Student: The target is the MmyB-like transcription regulator ligand binding domain-containing protein from Microbacteriaceae.

Target sequence: MHDDEHRRDQRADLREMLDSWEGIPAFLRDKHLDIVAANGLARALSPAFNEGVNLARFAFIDAAVDRDDPNYPRAAGHVAAMLRESLDLHHEDDPFRDIVGELSAKSRDFATAWAEERPADNSGSVPFVTPVGRMQLNFQQLIVPGGSGDVLMVFRPADHSAQVALTRLAEVAAGASEA

Starting nanobody, numbered sequentially: QVQLQESGGGLVMTGGSLRLSCAVSGRISRLLEMAWFRQAPGKEREFVSGMHVFQDKTYSADSVKDRFTISRDKTKNTVYLQMNSLKPEDTAVYYCAAFKGLTYDGNFPPSNVDYWGQGTQVTVSS

In silico complex, binder last:
């Protein structure tokens, strides 16, 4: 009871913090890889980061994903590794069983990535294709204290070109909101 | 790494029952499927029963389908084989097996096994 109430308060505080950040794409995901909160810039980077989306279901079964993209196997591998690490760190529950069971039944890519046993990376570099162009961003995973399994994902530009593109994306996202 | 340890084998009379256990050490998240195989003297190792670790899906060879049941204890890293109505032809060494990936459509080829246990002897006497 009190742990659930504390987690809700903590998430509300983090959501307000994320929403106050204008130049830093960030989102919060839980231990099952559900997006719990995301700021506007994160949502502008990818539909994968919309609240309520499950990152693993998005990566492995969502129809919008281009699985012929040369970067897909590496990106999918990172998502499978994040899910496995979370399952290793937390009690196996019905949502974990449902996700792993569903993905293994519906996606050969998932079963392959799972069997490769790639370790999860807390930081790395990923390309994004956005309305303002391509950009390379460095991510960092930050564990939220308290044992909930919530993780804050933060992105920074990998180079000057990415900084320029990210600034443009922020302007477009803000302009669309005002229109 | 994953290690598998079988127990519960022994001597039993025709019509009797045994329950085999397979304790899994290491991270269960490395495995998608588990199975039991058996090998009688002079024969090749054959599939007995298998399951998906994270779903309630099980498979059994036709020769044991109504008599043997594979199951998993969610609170322990343990897989069981309940063997009922045992027959002398069930006499064999029984092996626990684990797969990192899927076997598809209930096909559990021994060549795809990633980890084998050491085996436990089951002897069914007349």
């Amino acid at each position: 009871m009190h742990d659930d109430e504390h987690r809700r308060d903590q998430r509300a505080d983090l959501r307000e913090m994320l929403d106050s950040w204008e130049g830093i794409p960030a989102f919060l995901r839980d231990k099952h890889l559900d997006i719990v909160a995301a700021n506007g810039l994160a949502r502008a980077l990818s539909p994968a980061f919309n609240e309520g989306v499950n990152l693993a279901r998005f990566a492995f079964i969502d129809a919008a994903v281009d699985r012929d993209d040369p970067n897909y196997p590496r990106a999918a591998g990172h998502v499978a590794a994040m899910l496995r690490e979370s399952l290793d760190l937390h009690h196996e529950d019905d949502p974990f069983r449902d996700i792993v069971g569903e993905l293994s039944a519906k996606s050969r890519d998932f079963a392959t990535a799972w069997a490769e046993e790639r370790p999860a990376d807390n930081s790395g570099s990923v390309p994004f294709v956005t309305p303002v162009g391509r950009m390379q961003l460095n991510f960092q995973q930050l564990i939220v204290p308290g044992g909930s399994g919530d993780v804050l994902m933060v992105f920074r530009p990998a180079d000057h070109s990415a900084q320029v593109a990210l600034t443009r994306l922020a302007e477009v996202a803000a302009g669309a909101s005002e229109a | 790494q994953v290690q598998l340890q079988e127990s519960g084998g022994g001597l039993v009379m025709t019509g009797g029952s045994l329950r085999l256990s397979c304790a899994v050490s290491g991270r269960i998240s490395r495995l998608l499927e588990m199975a039991w195989f058996r090998q009688a003297p002079g024969k090749e190792r054959e599939f007995v029963s298998g399951m998906h670790v994270f779903q309630d899906k099980t498979y059994s060879a036709d020769s044991v389908k109504d008599r043997f049941t594979i199951s998993r204890d969610k609170t322990k890293n343990t897989v069981y084989l309940q063997m009922n109505s045992l027959k002398p032809e069930d006499t064999a060494v029984y092996y626990c097996a684990a797969f990192k990936g899927l076997t598809y459509d209930g096909n559990f080829p021994p060549s795809n096994v990633d980890y084998w246990g050491q085996g436990t002897q089951v002897t069914v006497s007349s």

Tutor: All structures and outcomes here are computed predictions, with no binding measurements behind them.

Student: What do the nanobody mutations S29T, L102Q and Y104W do?

Tutor: Together they are predicted to improve binding, and become the parent sequence. In CDR1, Thr29 gives up serine's hydrogen bonds to target Asp88 and Trp114 but packs against Glu92 as well as Leu87. In CDR3, Gln102 hydrogen-bonds to target Ser104, which leucine's hydrocarbon side chain cannot do, and the larger Trp104 covers target Ala105 besides Arg108. Nearby, binder Asp56 gains a salt bridge to target Arg97.

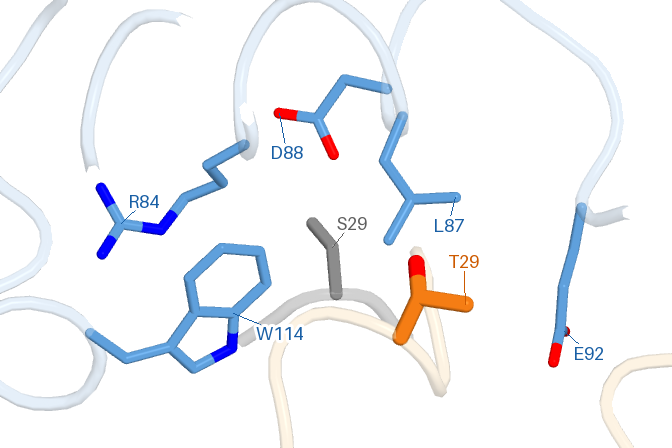
S29T near target Leu87, Asp88 and Glu92, with the old side chain gray, the new one orange and target residues blue. Dashes in these pictures mark polar contacts in a single prediction; the text goes by what most predictions agree on, which may be fewer bonds.

Student: What about T29S, H52R and Q102L?

Tutor: The calculation disfavors them. Ser29 recovers its hydrogen bonds but leaves target Glu92. In CDR2, Arg52 drops histidine's hydrogen bond to target Ser104, and binder residues 55 and 102 lose theirs too, which may explain the decline.

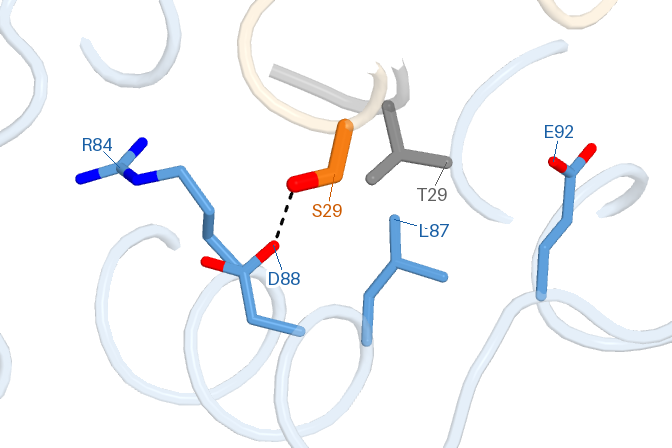
T29S near target Leu87, Asp88 and Glu92.

Student: And R27W, D56E and Q102L?

Tutor: A large predicted loss. Arg27 forms a salt bridge with target Asp88, whereas uncharged tryptophan only grazes it. Leu102 again cannot hydrogen-bond to target Ser104. Glu56 preserves the bridge to target Arg97, making it a less obvious suspect.

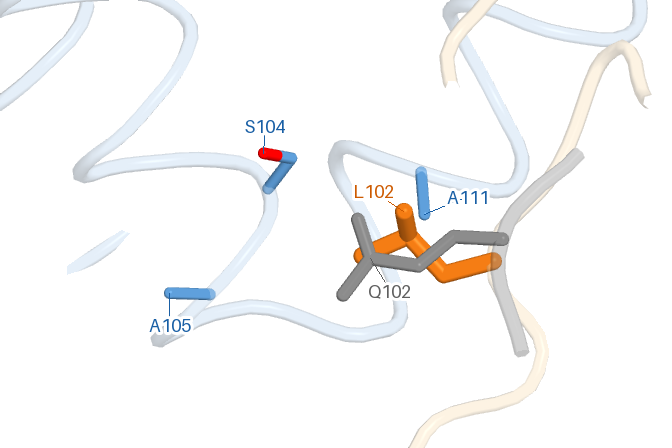
Q102L near target Ser104, Ala105 and Ala111.

Student: How do V53T, F54I and W104Y fare?

Tutor: They are predicted to destabilize the complex greatly, leaving no reliable pose to inspect. In the parent sequence, Val53 makes a backbone hydrogen bond to target Arg97, and Phe54 lies against Leu87, Arg97 and Val100. Branched isoleucine may fit that surface less well than a flat ring.

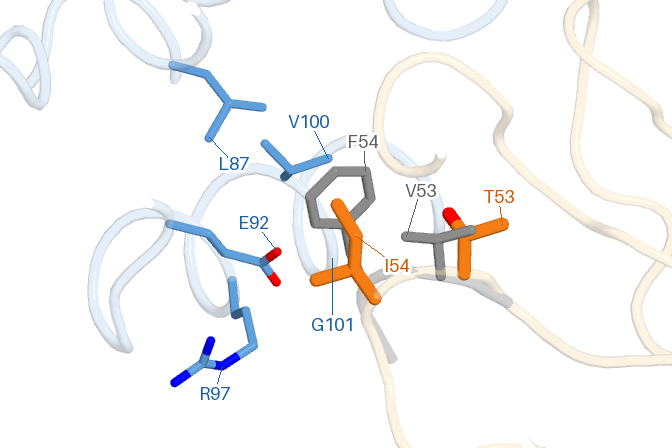
F54I and V53T near target Leu87, Arg97 and Val100.

Student: What happens with T29S, Q55K, Q102A and W104P?

Tutor: These are predicted to impair binding severely. Lys55 loses glutamine's hydrogen bonds to target Gly101 and Ser104, Ala102 hardly reaches Ser104, and Pro104 abandons Ala105 and Arg108. Ser29 retains only target Leu87, so contacts thin in every loop.

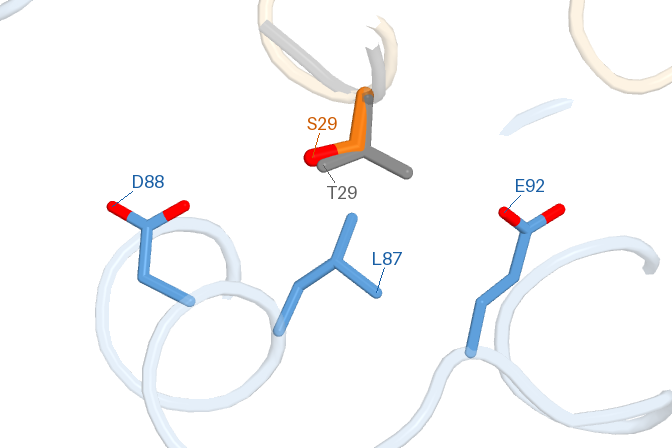
T29S near target Leu87, Asp88 and Glu92.

Student: Suppose the mutations are T29Y, F54E and K100R.

Tutor: They are strongly disfavored by the calculation, and the binder's placement becomes uncertain. Glutamate puts a charge where Phe54 meets nonpolar target Leu87 and Val100, and tyrosine may crowd Thr29's site. Arg100 keeps the charge with which lysine pairs with target Glu117, but its own effect is unknown.

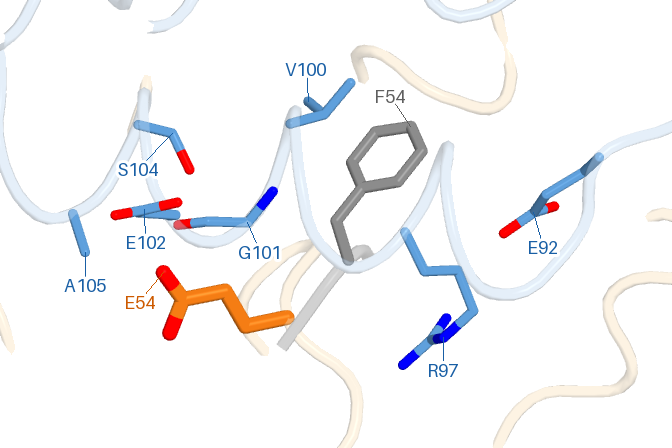
F54E, overlaid on the parent sequence's pose, near target Arg97, Val100 and Gly101.

Student: What of R27S, F54H and G101F?

Tutor: The predicted loss is large, with no dependable pose. Serine cannot replace Arg27's salt bridge to target Asp88, and histidine is smaller and more polar than Phe54. Binder Gly101 just brushes target Ala115, where a phenyl ring may lack room.

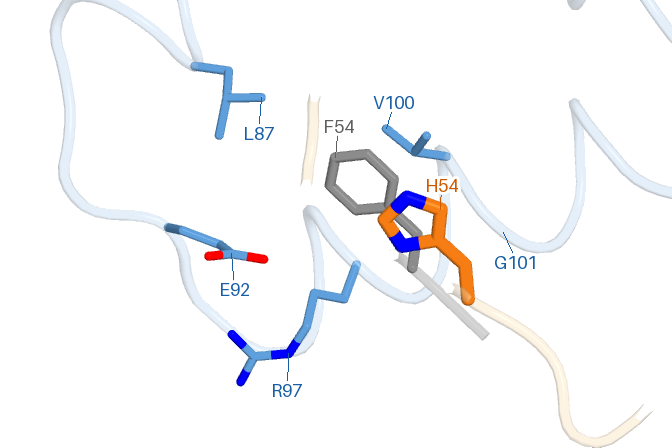
F54H near target Leu87, Arg97 and Val100.

Student: And T29Y, L32G, D56E and G101L?

Tutor: This set is predicted to impair binding greatly, and yields no trustworthy arrangement. Leu32 normally rests against target Ser104, Ala111 and Trp114, and glycine removes that hydrophobic side chain. Added bulk at binder positions 29 and 101 could also matter.

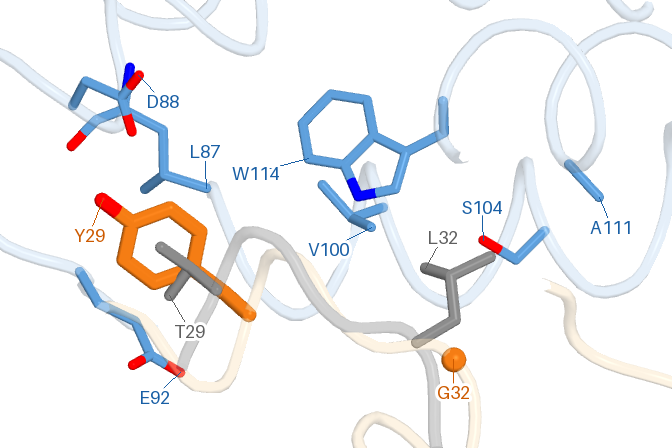
T29Y and L32G near target Leu87, Ala111 and Trp114.

Student: How does a round with R27Y, F54L and D56H go?

Tutor: The calculation strongly disfavors it. Tyr27 finds target Leu87, His91 and Glu92 but forfeits the Asp88 salt bridge. Leu54 keeps target Arg97 and Val100 and adds Gly101, yet misses Leu87, while His56 loses the bridge to Arg97. The new contacts apparently cannot make up for these losses.

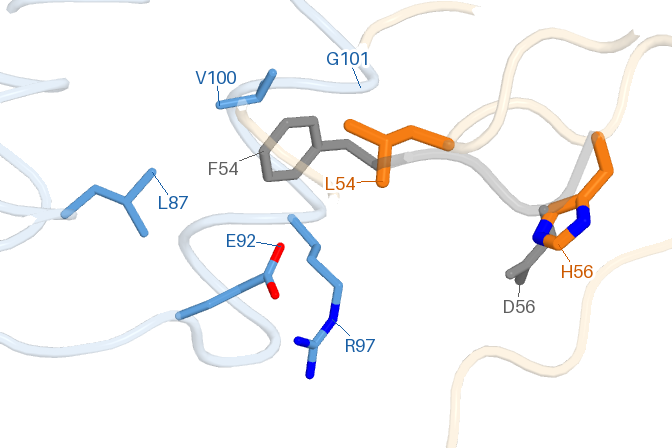
F54L and D56H near target Leu87, Arg97 and Val100.

Student: What do R30H and F54V give?

Tutor: A large predicted loss, without a credible pose. Mostly neutral histidine is a poor substitute for Arg30's salt bridge to target Asp88, and valine is probably too short to span Phe54's patch. Either could be responsible.

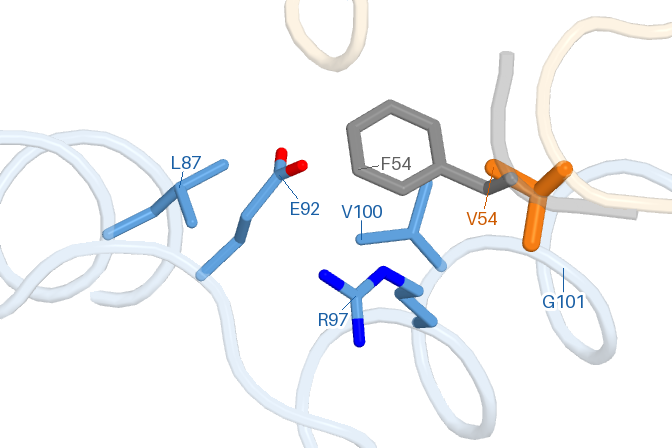
F54V near target Leu87, Arg97 and Val100.

Student: What about E33Q, H52R, Q55E and N112D?

Tutor: They are predicted to stabilize the complex, and form the new parent sequence. The contacts don't explain why. Arg52 loses the hydrogen bond to target Ser104, Glu55 keeps only its packing against target Gly101, and binder positions 33 and 112 have no lasting target contact before or after. Since H52R also appeared in a disfavored set, its effect remains unresolved.

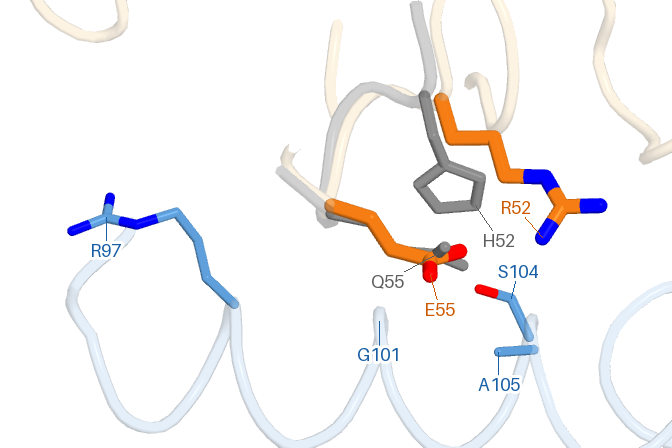
Q55E and H52R near target Gly101, Ser104 and Ala105.

Student: And L31F with P109R?

Tutor: A predicted gain, so the parent sequence takes on both. Phe31, like leucine, only skims target Trp114, and CDR3 position 109 stays out of steady contact. Binder Arg30 trades its salt bridge to target Asp88 for a backbone hydrogen bond to Trp114, so the benefit may come indirectly through loop shape.

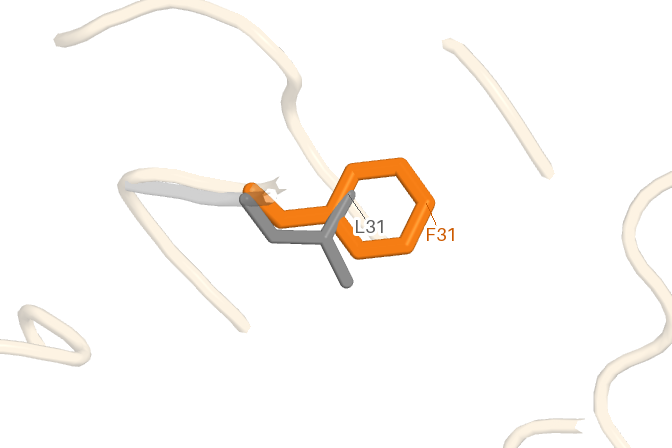
L31F in close-up, with no target residue near enough to draw.

Student: How do L32E and K100N turn out?

Tutor: They are predicted to destabilize the complex severely, and no pose can be trusted. Glutamate brings charge to Leu32's largely nonpolar site by target Ala111 and Trp114. Asparagine lacks the length and charge that let Lys100 lie along target Ala115 and pair with Glu117.

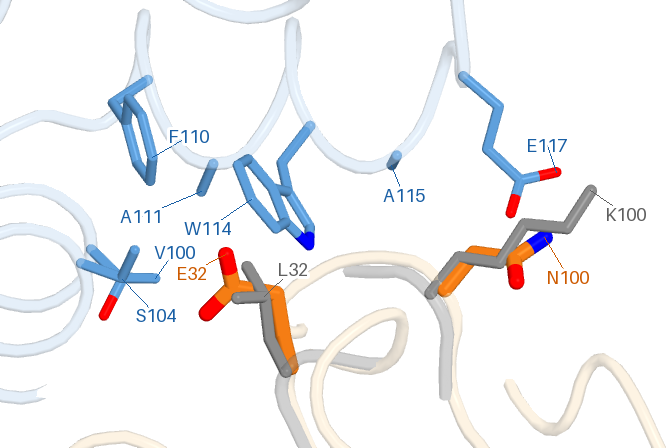
L32E and K100N, overlaid on the parent sequence's pose, near target Ala111, Trp114 and Glu117.

Student: What happens with T29S, E55Q and Q102L?

Tutor: These reversions are strongly disfavored by the calculation. Ser29 leaves target Glu92 and Leu102 loses the hydrogen bond to Ser104, while Gln55 still packs against Gly101. Binder Val53 and Asp56 also release target Arg97, and Trp104 leaves Ala105, suggesting a wider loosening.

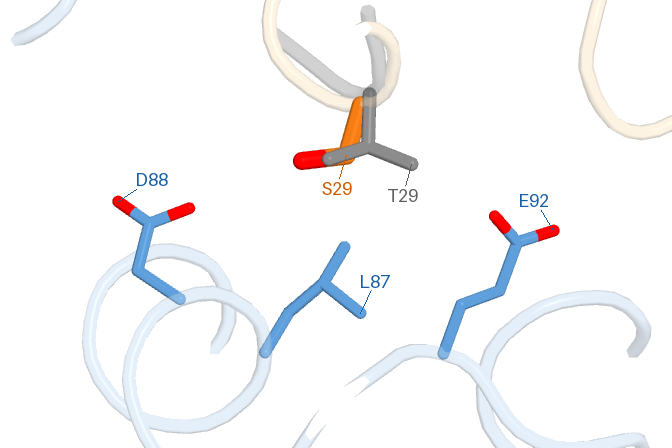
T29S near target Leu87, Asp88 and Glu92.

Student: And D56T, G101S and Q102A?

Tutor: They are predicted to impair binding. Ser101 gains packing and a hydrogen bond to the backbone of target Ala111. That seemingly fails to offset neutral Thr56 losing the Arg97 salt bridge and short Ala102 losing the hydrogen bond to Ser104.

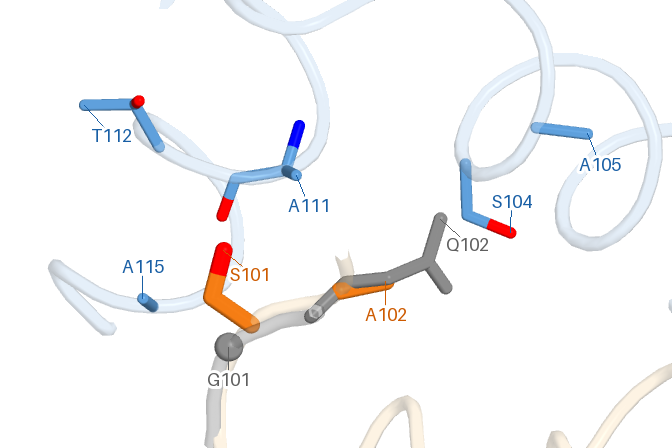
Q102A and G101S near target Ser104, Ala111 and Ala115.

Student: What about F31P, L32I, F54L and G101S?

Tutor: The result is a large predicted loss, with no reliable placement. Proline may distort CDR1 beside Leu32, whose fit against target Trp114 could also suffer from isoleucine's different branching. Leu54 removes the ring from target Leu87 and Val100. No single cause can be isolated.

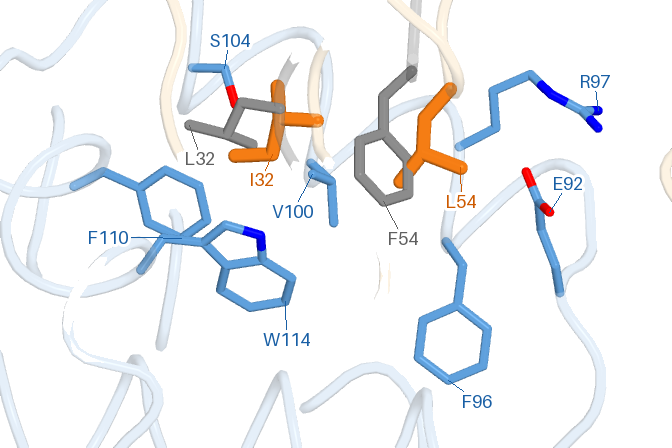
F54L and L32I near target Arg97, Val100 and Trp114.

Student: Which design comes out best overall?

Tutor: The one carrying S29T, L31F, E33Q, H52R, Q55E, L102Q, Y104W, P109R and N112D. The calculation favors it greatly over the start and models its interface with confidence.

Its sequence is: QVQLQESGGGLVMTGGSLRLSCAVSGRITRFLQMAWFRQAPGKEREFVSGMRVFEDKTYSADSVKDRFTISRDKTKNTVYLQMNSLKPEDTAVYYCAAFKGQTWDGNFRPSDVDYWGQGTQVTVSS

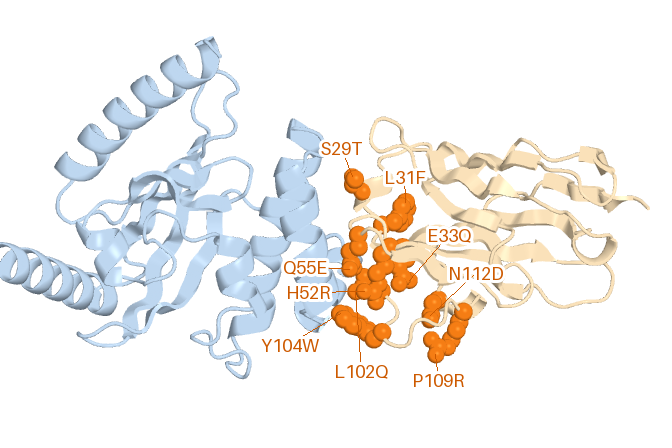
The whole final complex, with the target pale blue, the binder pale orange and side chains that differ from the start as orange spheres.

Student: So what does this target want from a binder?

Tutor: The predictions favor nonpolar packing on its helices, supported by complementary charges. Binder Phe54 supplies a ring for target Leu87, Arg97 and Val100, and Leu32 a hydrophobic side chain for Ala111 and Trp114. Compact Thr29 fits against target Leu87 and Glu92, broad Trp104 covers Ala105, Ser107 and Arg108, and polar Gln102 hydrogen-bonds to the Ser104 backbone.

Among charged residues, they favor binder Arg27 beside target Asp88, Arg30 and Lys100 opposite Glu117, framework Arg72 opposite Glu92, and Asp56 opposite Arg97.

They argue against replacing Phe54 or Leu32, neutralizing those charges, putting leucine or alanine at binder position 102, or adding bulk at 29 or 101. Because every round combines mutations, each of these preferences is an inference.